A glutamate sits at the centre of this site on the DUF427 domain-containing protein, where a short loop runs into a strand, and an antibody Fv closes around it from both chains.

Target: MSCATAKIGKTVLAKTDQWECVEGNVYFPRSSLQDSTGAFSLVKCDASTHCPWKGKASYYDIVIAETETVISEAAWYYEEPYKAAQNIKDYIAFYKNKVDVVVVVE

Starting Fv: VH: EVQLLQSGAELVRPGALVKLSCKASGFPVKYLLIHWVKQRPEQGLEWFGWIYAETNLIIYDPKFQGKASITADTSSNTAYLQLSSLTSEDTAVYYCAGRILYDESERYWGQGTSVTVSS VL: DVLMTQTPLSLPVSLGDQASISCRSSQSLVDINGNILLEWYLQKPGQSPKLLIYKASNRSSGVPDRFSGSGSGTDFTLKISRVEAEDLGVYYCFQRAKLPKTFGGGTKLEIK

Co-folded model of the target and the binder:
């Protein structure tokens, strides 16, 4: 059973058995976010970047509730991706140097 | 200049319910981490919860869950603490304390609200 | 809960003395960024607590440089290099690394 998980320490951010992999990044559907547990929050920040074929990326900071620790610009998503990237519309990706992203293949 | 102004003293009977307010000025309450701290007479400080209204994140010390209800109203720029089923153990000064999420160098404390539970 | 043990309970001083207050935590206070989430507060009589030190060693805005915080592991110290009358009150250490967040029992700084 394959599973993708994004964590910071013991805080699980997302867990899913269905994800998209694009350019080595794991894109999580929003329904897989564990943000209703009260363990963390995603806070939209002012950062943006542009990819010629994916479109404009928007960014989140991650706030860990226990410590109130802010992990700056730790996640991104494409709200209005270009045609070639519609499969990741609104999906969330995390920087692997800031978030522990693990894919387990069974 | 960020300021927190808390509501006035309360004298209540056991079993009653009170709702205390913490009005922010100079900064939107939506973007403040608002902590609540209890201090019983001649005793130390006890943290029991916080709220970050931008993301509706509310955290309680389990010992206060069911006793305390923490909310915020961004339209009135006010955080609230509701205490229910009051007993003499709830007699204390209750402080709200704010922090801007991205600025760890400052804290903004209200003046405290005295709650006295007397039969 | 993380236990925060402060010593001494009461610290009588003369004005101009150096004062030292100890705080020990029952668990590490280091977050994922390597920051030590230990704070020091002063509560003067009849007033709300005031932040003095955050992240173990950083002075809050407007706090005089006679206040310094230090520590490693689980042992922390607040020092006042020259006590002034305005420094009198109760000092609390506070950890925000683990839920529930907890204060130390307090140290009363008072004039001999």
């Amino acid at each position: 059973m394959s599973c993708a998980t994004a964590k910071i320490g013991k805080t699980v951010l997302a867990k899913t058995d269905q994800w998209e992999c694009v350019e080595g990044n794991v894109y999580f559907p929003r329904s897989s976010l564990q943000d209703s547990t009260g363990a963390f929050s995603l806070v939209k920040c002012d950062a943006s970047t542009h990819c010629p074929w994916k479109g404009k990326a928007s960014y989140y900071d991650i706030v860990i509730a226990e410590t109130e620790t802010v992990i700056s610009e730790a996640a991104w998503y494409y709200e209005e991706p270009y045609k070639a990237a519609q499969n990741i519309k609104d999906y969330i990706a995390f920087y692997k140097n800031k978030v522990d992203v693990v894919v387990v293949v069974e | 200049e960020v300021q927190l102004l808390q509501s006035g003293a309360e004298l209540v009977r056991p079993g009653a319910l009170v709702k205390l307010s913490c009005k922010a000025s100079g900064f939107p309450v939506k973007y403040l981490l608002i902590h609540w701290v209890k201090q019983r007479p001649e005793q130390g400080l006890e943290w029991f919860g916080w709220i970050y209204a931008e993301t509706n994140l509310i955290i309680y010390d389990p010992k206060f869950q069911g006793k305390a209800s923490i909310t915020a109203d961004t339209s009135s720029n006010t955080a609230y603490l509701q205490l229910s089923s009051l007993t003499s153990e709830d007699t204390a000064v209750y402080y709200c304390a704010g922090r801007i999420l991205y600025d760890e160098s400052e804290r903004y404390w209200g003046q405290g609200t005295s709650v006295t539970v007397s039969s | 809960d993380v236990l925060m043990t402060q010593t001494p309970l009461s610290l009588p001083v003369s004005l101009g003395d150096q004062a030292s207050i100890s705080c020990r935590s029952s668990q590490s206070l280091v977050d994922i960024n390597g920051n030590i989430l230990l704070e020091w507060y002063l509560q003067k009589p009849g007033q709300s607590p005031k932040l003095l030190i955050y992240k173990a060693s950083n002075r809050s805005s407007g706090v005089p440089d006679r206040f310094s915080g230090s520590g490693s592991g689980t042992d922390f110290t607040l020092k006042i290099s020259r006590v002034e009358a305005e420094d009198l009150g109760v000092y609390y250490c506070f950890q925000r690394a683990k839920l529930p967040k907890t204060f130390g029992g307090g140290t009363k700084l008072e004039i001999k």

Numbering is sequential along each chain; antibody residues are marked VH or VL, and unmarked residues are the target's. All structures and effects here are computed, with nothing measured by experiment.

That glutamate, E68, starts out salt-bridged to VH R99, VL R96 and VL K101 and hydrogen-bonded to VH H35. VH also covers the strands bearing S41, D61, V63 and V70, while VL follows the loop at E66 and T67 and reaches I8 and I71.

## Mutant 1: CDR-H2 and CDR-L3

VH L57P and VH I59D replace residues resting on A65, the former also on G38. VL R96L removes an arginine that holds E68 and the T67 backbone. Carrying these mutations, the modelled complex appears far less stable than the starting one. No reliable pose emerges, so the lost charge pairing is only one possible cause.

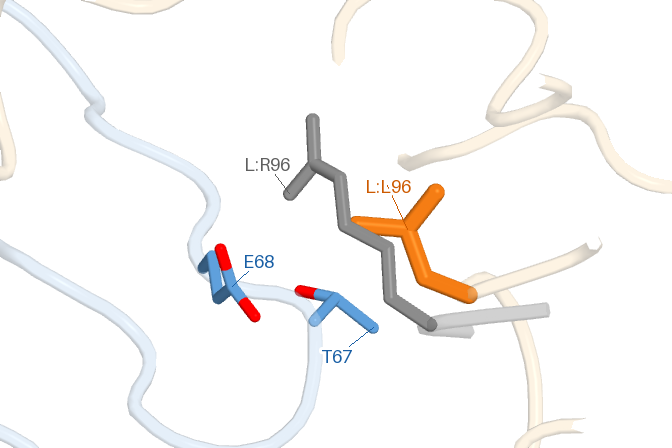
VL R96L beside T67 and E68, with the old side chain gray, the new one orange and target residues blue. In every panel, a dashed line is a polar contact in that particular model; some don't hold up in repeat predictions, and the text doesn't count them.

## Mutant 2: CDR-H2 and CDR-L1

VH T55I replaces a threonine hydrogen-bonded to S41, and VL N33S shortens a residue grazing T69 and V70. Predicted target engagement falls. The isoleucine still rests on S41 but has no hydroxyl to offer, the serine loses touch, and VL D31 releases T67 and T69. Either mutation could be responsible.

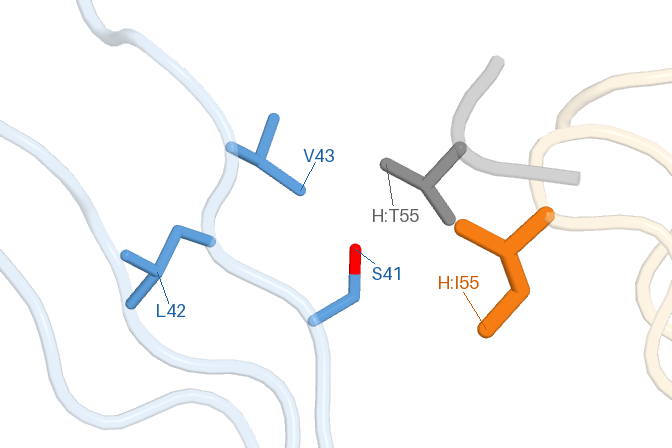
VH T55I with S41, L42 and V43.

## Mutant 3: CDR-H3 and CDR-L1

VH R99K changes a salt-bridge partner of E68, while VL N33D alters the asparagine skimming T69 and V70. Incorporating both is expected to reduce affinity. The lysine keeps the charge but hardly reaches E68, suggesting that arginine's longer, forked side chain matters. The aspartate, just brushing T69, may also contribute.

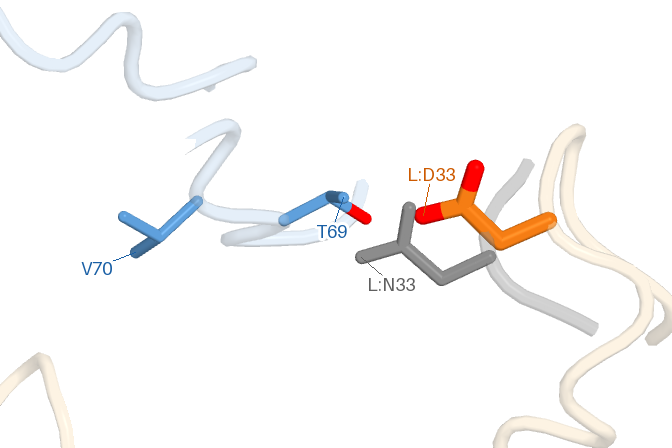
VL N33D near T69 and V70.

## Mutant 4: a tyrosine and an aspartate

VH Y102S removes a ring that lies on V70 and hydrogen-bonds to D61. VL D31E lengthens a residue contacting T67 and T69. Of the two designs, the starting Fv is the better predicted binder. The serine makes no lasting contact and the glutamate only faint ones, so both probably cost something.

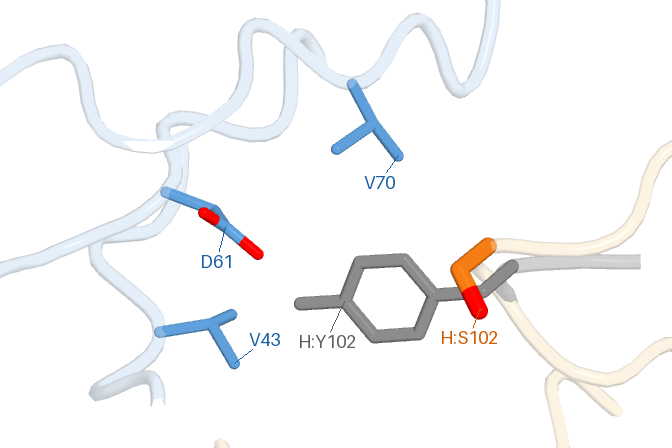
VH Y102S with V43, D61 and V70.

## Mutant 5: facing T67 and E68

VH R99S removes the arginine paired with E68, and VL L37Y enlarges the leucine against T67. With this pair, the computed complex looks much less stable, and the Fv cannot be placed with confidence. A missing salt bridge and crowding at the loop are both plausible reasons.

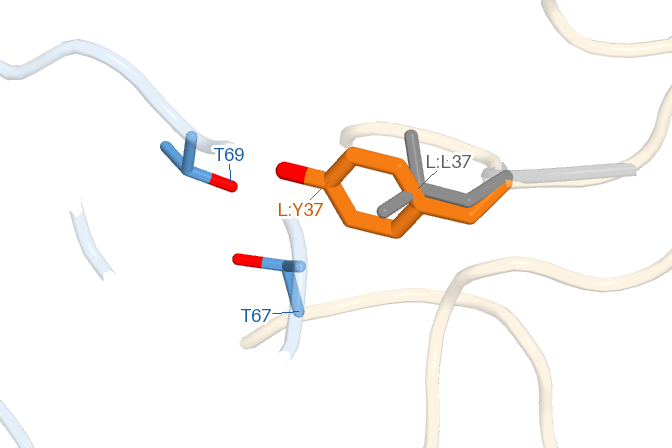
VL L37Y laid onto the earlier design's pose, beside T67 and T69.

## Mutant 6: along CDR-H3

VH R99H, VH L101V and VH Y102D alter residues that together hold E68, V63, V70 and D61. Modelled engagement drops sharply. All three replacements merely graze the target. The shorter side chains probably cannot span the gap, and an aspartate is an unlikely partner for acidic D61.

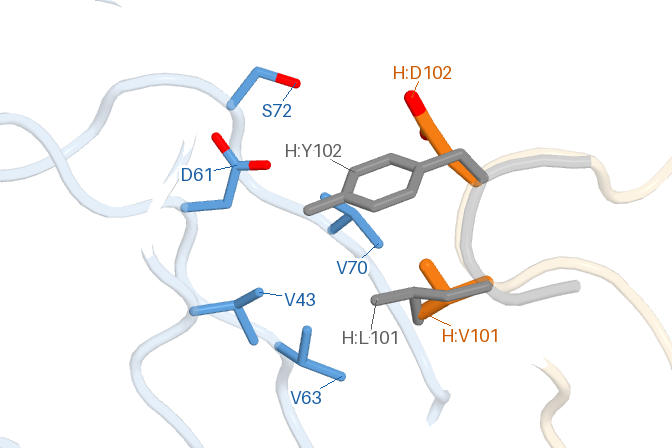
VH L101V and VH Y102D facing V43, D61, V63 and V70.

## Mutant 7: branched side chains

VH L33I reshapes a leucine against E68, and VH T55V swaps the hydroxyl bonded to S41 for a methyl. Together they should leave predicted affinity about unchanged, so the starting Fv stays. Both keep their packing partners. The S41 hydrogen bond seems dispensable, unless the isoleucine offsets its loss.

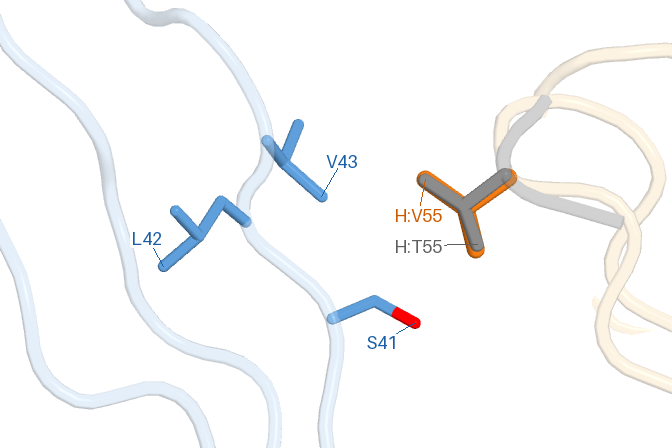
VH T55V beside S41, L42 and V43.

## Mutant 8: around the target loop

VH R99I replaces the arginine bridging to E68, VL L37W the leucine on T67, and VL A97S an alanine brushing E66 and T67. Between this mutant and the starting Fv, the prediction strongly favors the latter. Without a trustworthy pose, I can only suspect lost charge and excess bulk again.

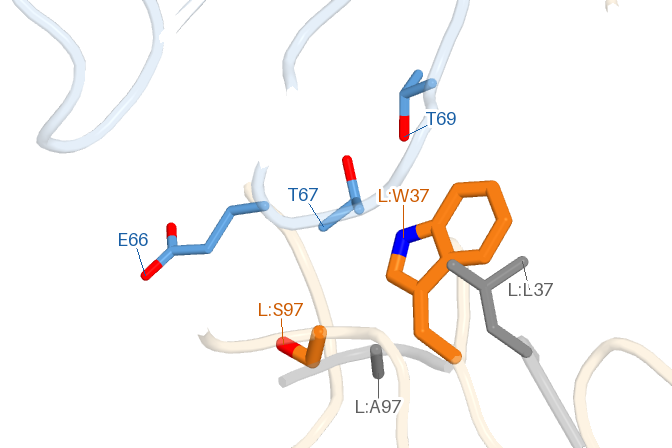
VL L37W and VL A97S with E66, T67 and T69.

## Mutant 9: a ring in CDR-L1

VL N33Y alone replaces the asparagine that lightly meets T69 and V70. Carrying it, the modelled complex appears as stable as the starting one, which is retained. The ring lies across I8, T69 and I71, but VL D31 lets go of T67 and T69, and VL I32 trades I71 for G9. Gains and losses seem to cancel.

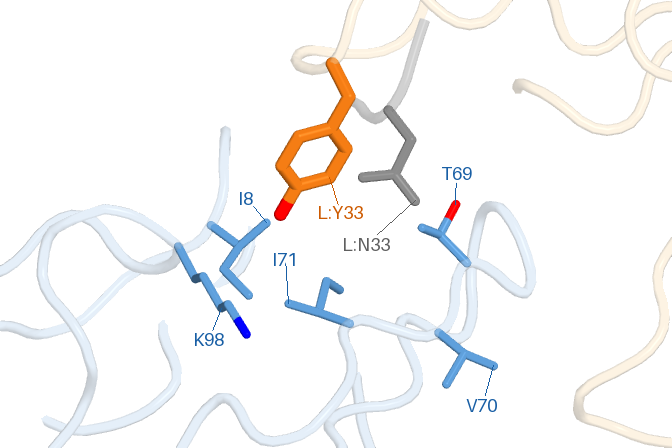
VL N33Y among I8, T69, V70 and I71.

## Mutant 10: a ring in CDR-H2

VH Y52L replaces a tyrosine in marginal contact with V43. Predicted engagement improves, making this the best design so far. The leucine itself only skims V43 and V63, but VH L101 now settles on V43 and VH R99 adds a hydrogen bond to the E68 backbone. Removing the ring may let CDR-H3 seat better.

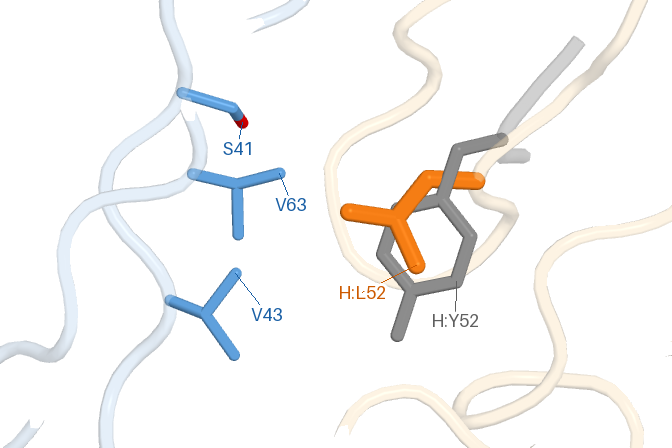
VH Y52L with S41, V43 and V63.

## Mutant 11: leucine and proline

On that background, VH R99L removes the arginine gripping E68 by side chain and backbone, and VL L37P replaces the leucine on T67. Incorporating them is predicted to reduce affinity greatly. Neither new residue keeps a steady contact, and VL R96 loses the T67 backbone, so the hold on this turn probably loosens from both sides.

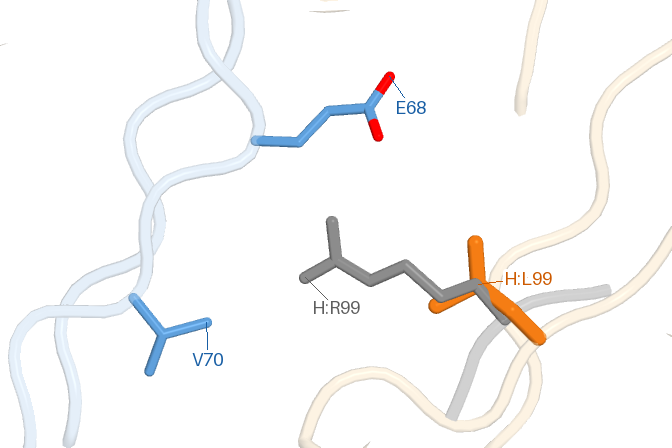
VH R99L near E68 and V70.

## Mutant 12: a reversion and a valine

VH L52Y restores tyrosine where leucine skims V43 and V63, and VL A97V enlarges the alanine close to E66 and T67. Of the two, the best design so far remains the better predicted binder. The valine gains nothing, and VH L101 leaves V43. That fits a preference for leucine, though the valine may share the blame.

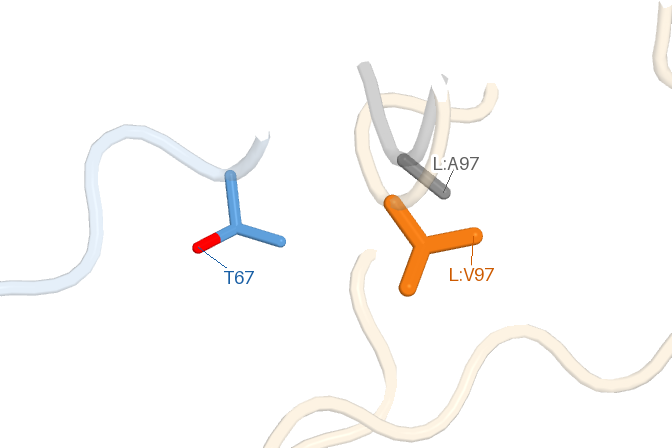
VL A97V beside T67.

## Mutant 13: a ring and a charge reversal

VH L57F enlarges a leucine on G38. VL K101D replaces a lysine bound to E68 and the E66 backbone. With both, the computed complex appears less stable than the best design so far. The phenylalanine spreads over G38, F40, S41 and A65, but the aspartate sits close to E68, where repulsion probably outweighs any added packing.

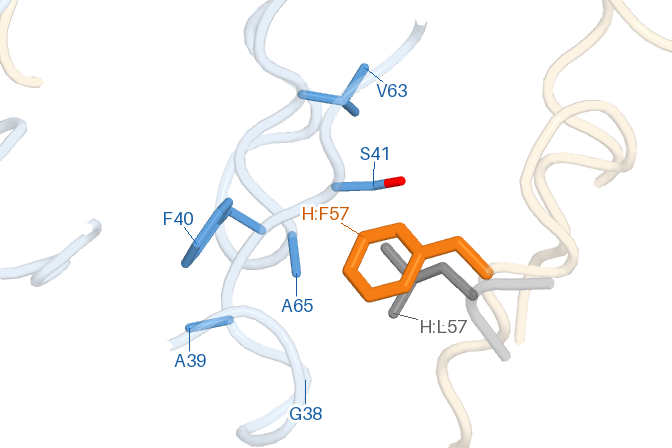
VH L57F with G38, F40, S41 and A65.

## Mutant 14: exchanging basic residues

VL N33Y returns at the fringe of T69, joined by VL R96K and VL K101R. The old basic residues both pair with E68 and bond to the T67 and E66 backbones, respectively. Modelled engagement improves, and all three mutations carry forward.

Both salt bridges survive. VL K96 gives up the T67 backbone but lies against E68, VL R101 adds the A65 backbone, and VL Y33 rests on T69. Arginine's extra donors may suit this loop, although the credit cannot be divided.

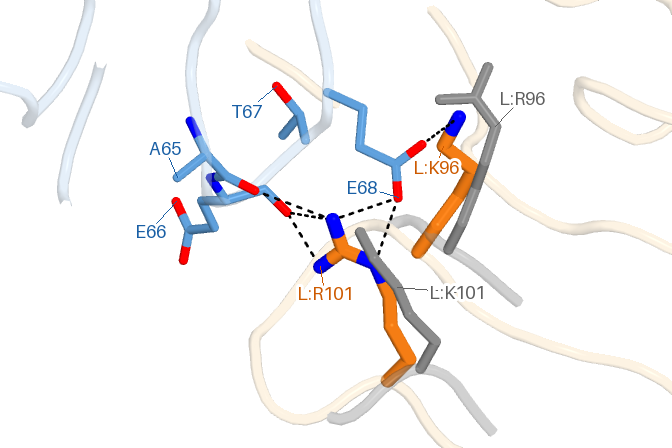
VL K101R and VL R96K around A65, E66, T67 and E68.

## Mutant 15: conservative changes in VH

VH L33I revisits the leucine against E68, now with VH E104D, at a position lacking any stable target contact. Incorporating the pair is expected to boost affinity, and it becomes the best design so far. The isoleucine still meets E68 and the aspartate stays clear of the target, so the contacts do not explain the gain.

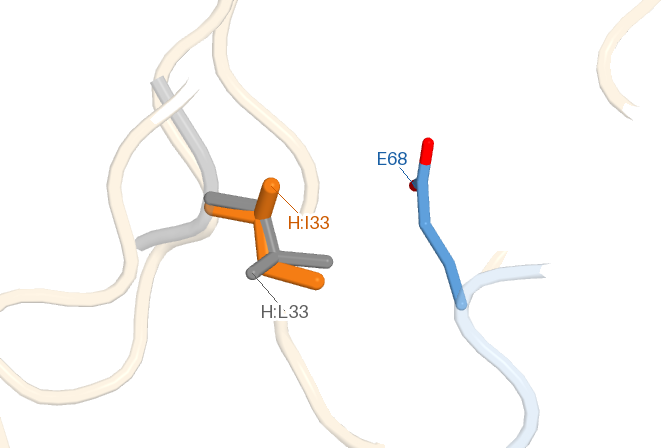
VH L33I beside E68.

## Mutant 16: an amide in CDR-H2

VH T55N replaces the threonine that hydrogen-bonds to S41 and nestles against S41 and V43. Between the two, the best design so far is predicted to bind better. Asparagine keeps the S41 bond and adds one to the L42 backbone, yet loses the packing. Snug fit may matter more here than extra hydrogen bonding.

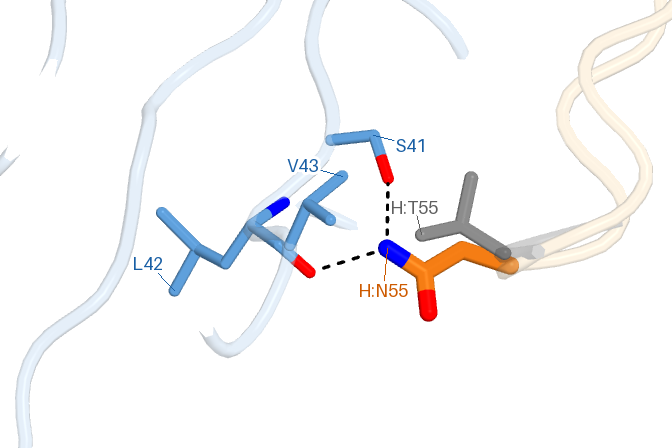
VH T55N facing S41, L42 and V43.

## Mutant 17: a valine in CDR-H2

VH L52V shortens the leucine, which by now rests on V63. Carrying it, the modelled complex appears less stable than the best design so far. Valine scarcely reaches V43 or V63, and VH Y102 loses D61. Leucine seems to fit a space for which valine is too short and tyrosine too bulky.

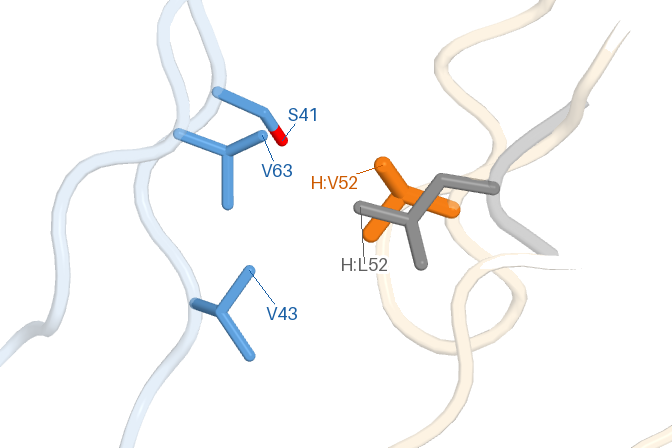
VH L52V with S41, V43 and V63.

## Mutant 18: three leucines

VH L57T, VL L37M and VL L99A replace leucines lying on G38 and S41, on T67, and on E66, respectively. Predicted engagement falls far below that of the best design so far. The threonine keeps G38 and hydrogen-bonds to S41, the methionine keeps T67, and the alanine bonds to E66 through its backbone. Meanwhile VH L52 leaves V63 and VH D104 approaches E68, so thinner packing and charge repulsion may both contribute.

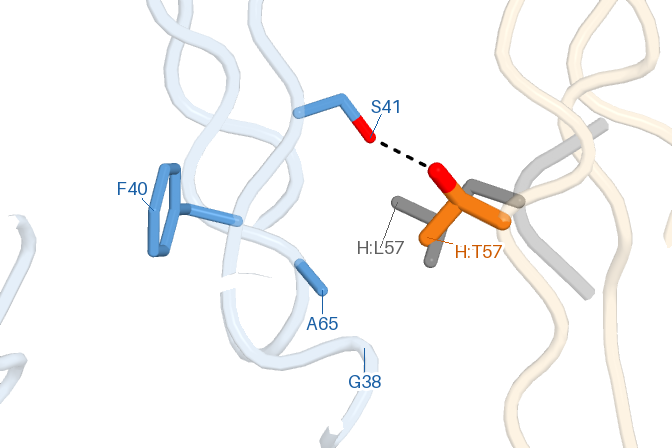
VH L57T among G38, F40, S41 and A65.

## What this target wants

The best design overall is mutant 15, predicted to bind far better than the start. It carries L33I, Y52L and E104D in VH, and N33Y, R96K and K101R in VL.

Final Fv: VH: EVQLLQSGAELVRPGALVKLSCKASGFPVKYLIIHWVKQRPEQGLEWFGWILAETNLIIYDPKFQGKASITADTSSNTAYLQLSSLTSEDTAVYYCAGRILYDDSERYWGQGTSVTVSS VL: DVLMTQTPLSLPVSLGDQASISCRSSQSLVDIYGNILLEWYLQKPGQSPKLLIYKASNRSSGVPDRFSGSGSGTDFTLKISRVEAEDLGVYYCFQKAKLPRTFGGGTKLEIK

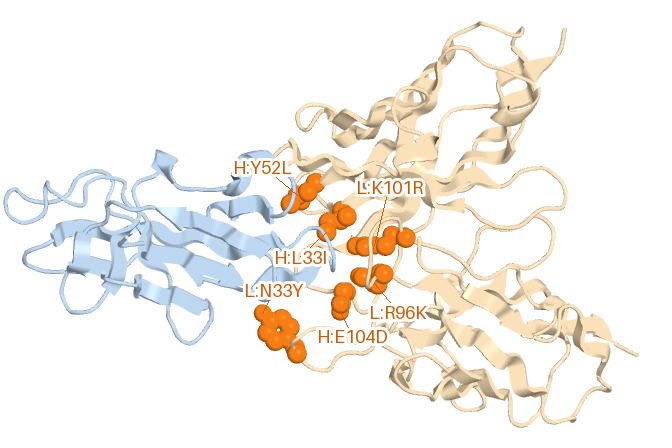
The whole final complex, with the target pale blue, the Fv pale orange and side chains that differ from the start as orange spheres.

The predictions favor a positively charged pocket for E68, formed by VH R99, VL K96 and VL R101, with a hydrogen bond from VH H35 and walls from VH I33 and VH W50. The arginines also bond to the target backbone at A65, E66 and E68. Every mutant lacking VH R99 fares worse, even with lysine, though each carries other mutations too.

Around that pocket, the models favor well-fitted nonpolar side chains: VH L52 and VH L101 over the V63 and V70 patch, VH L57 at G38, and VL L37 and VL L99 along the loop. VH Y102 supplies a ring for V70 and a hydrogen bond to D61, and compact, branched VH T55 suits S41 and V43.

They argue against acids close to E68, shortened contact residues in CDR-H3 and, less certainly, rings or proline in place of VL L37. Added contacts at the rim do not by themselves improve predicted binding when they displace existing ones.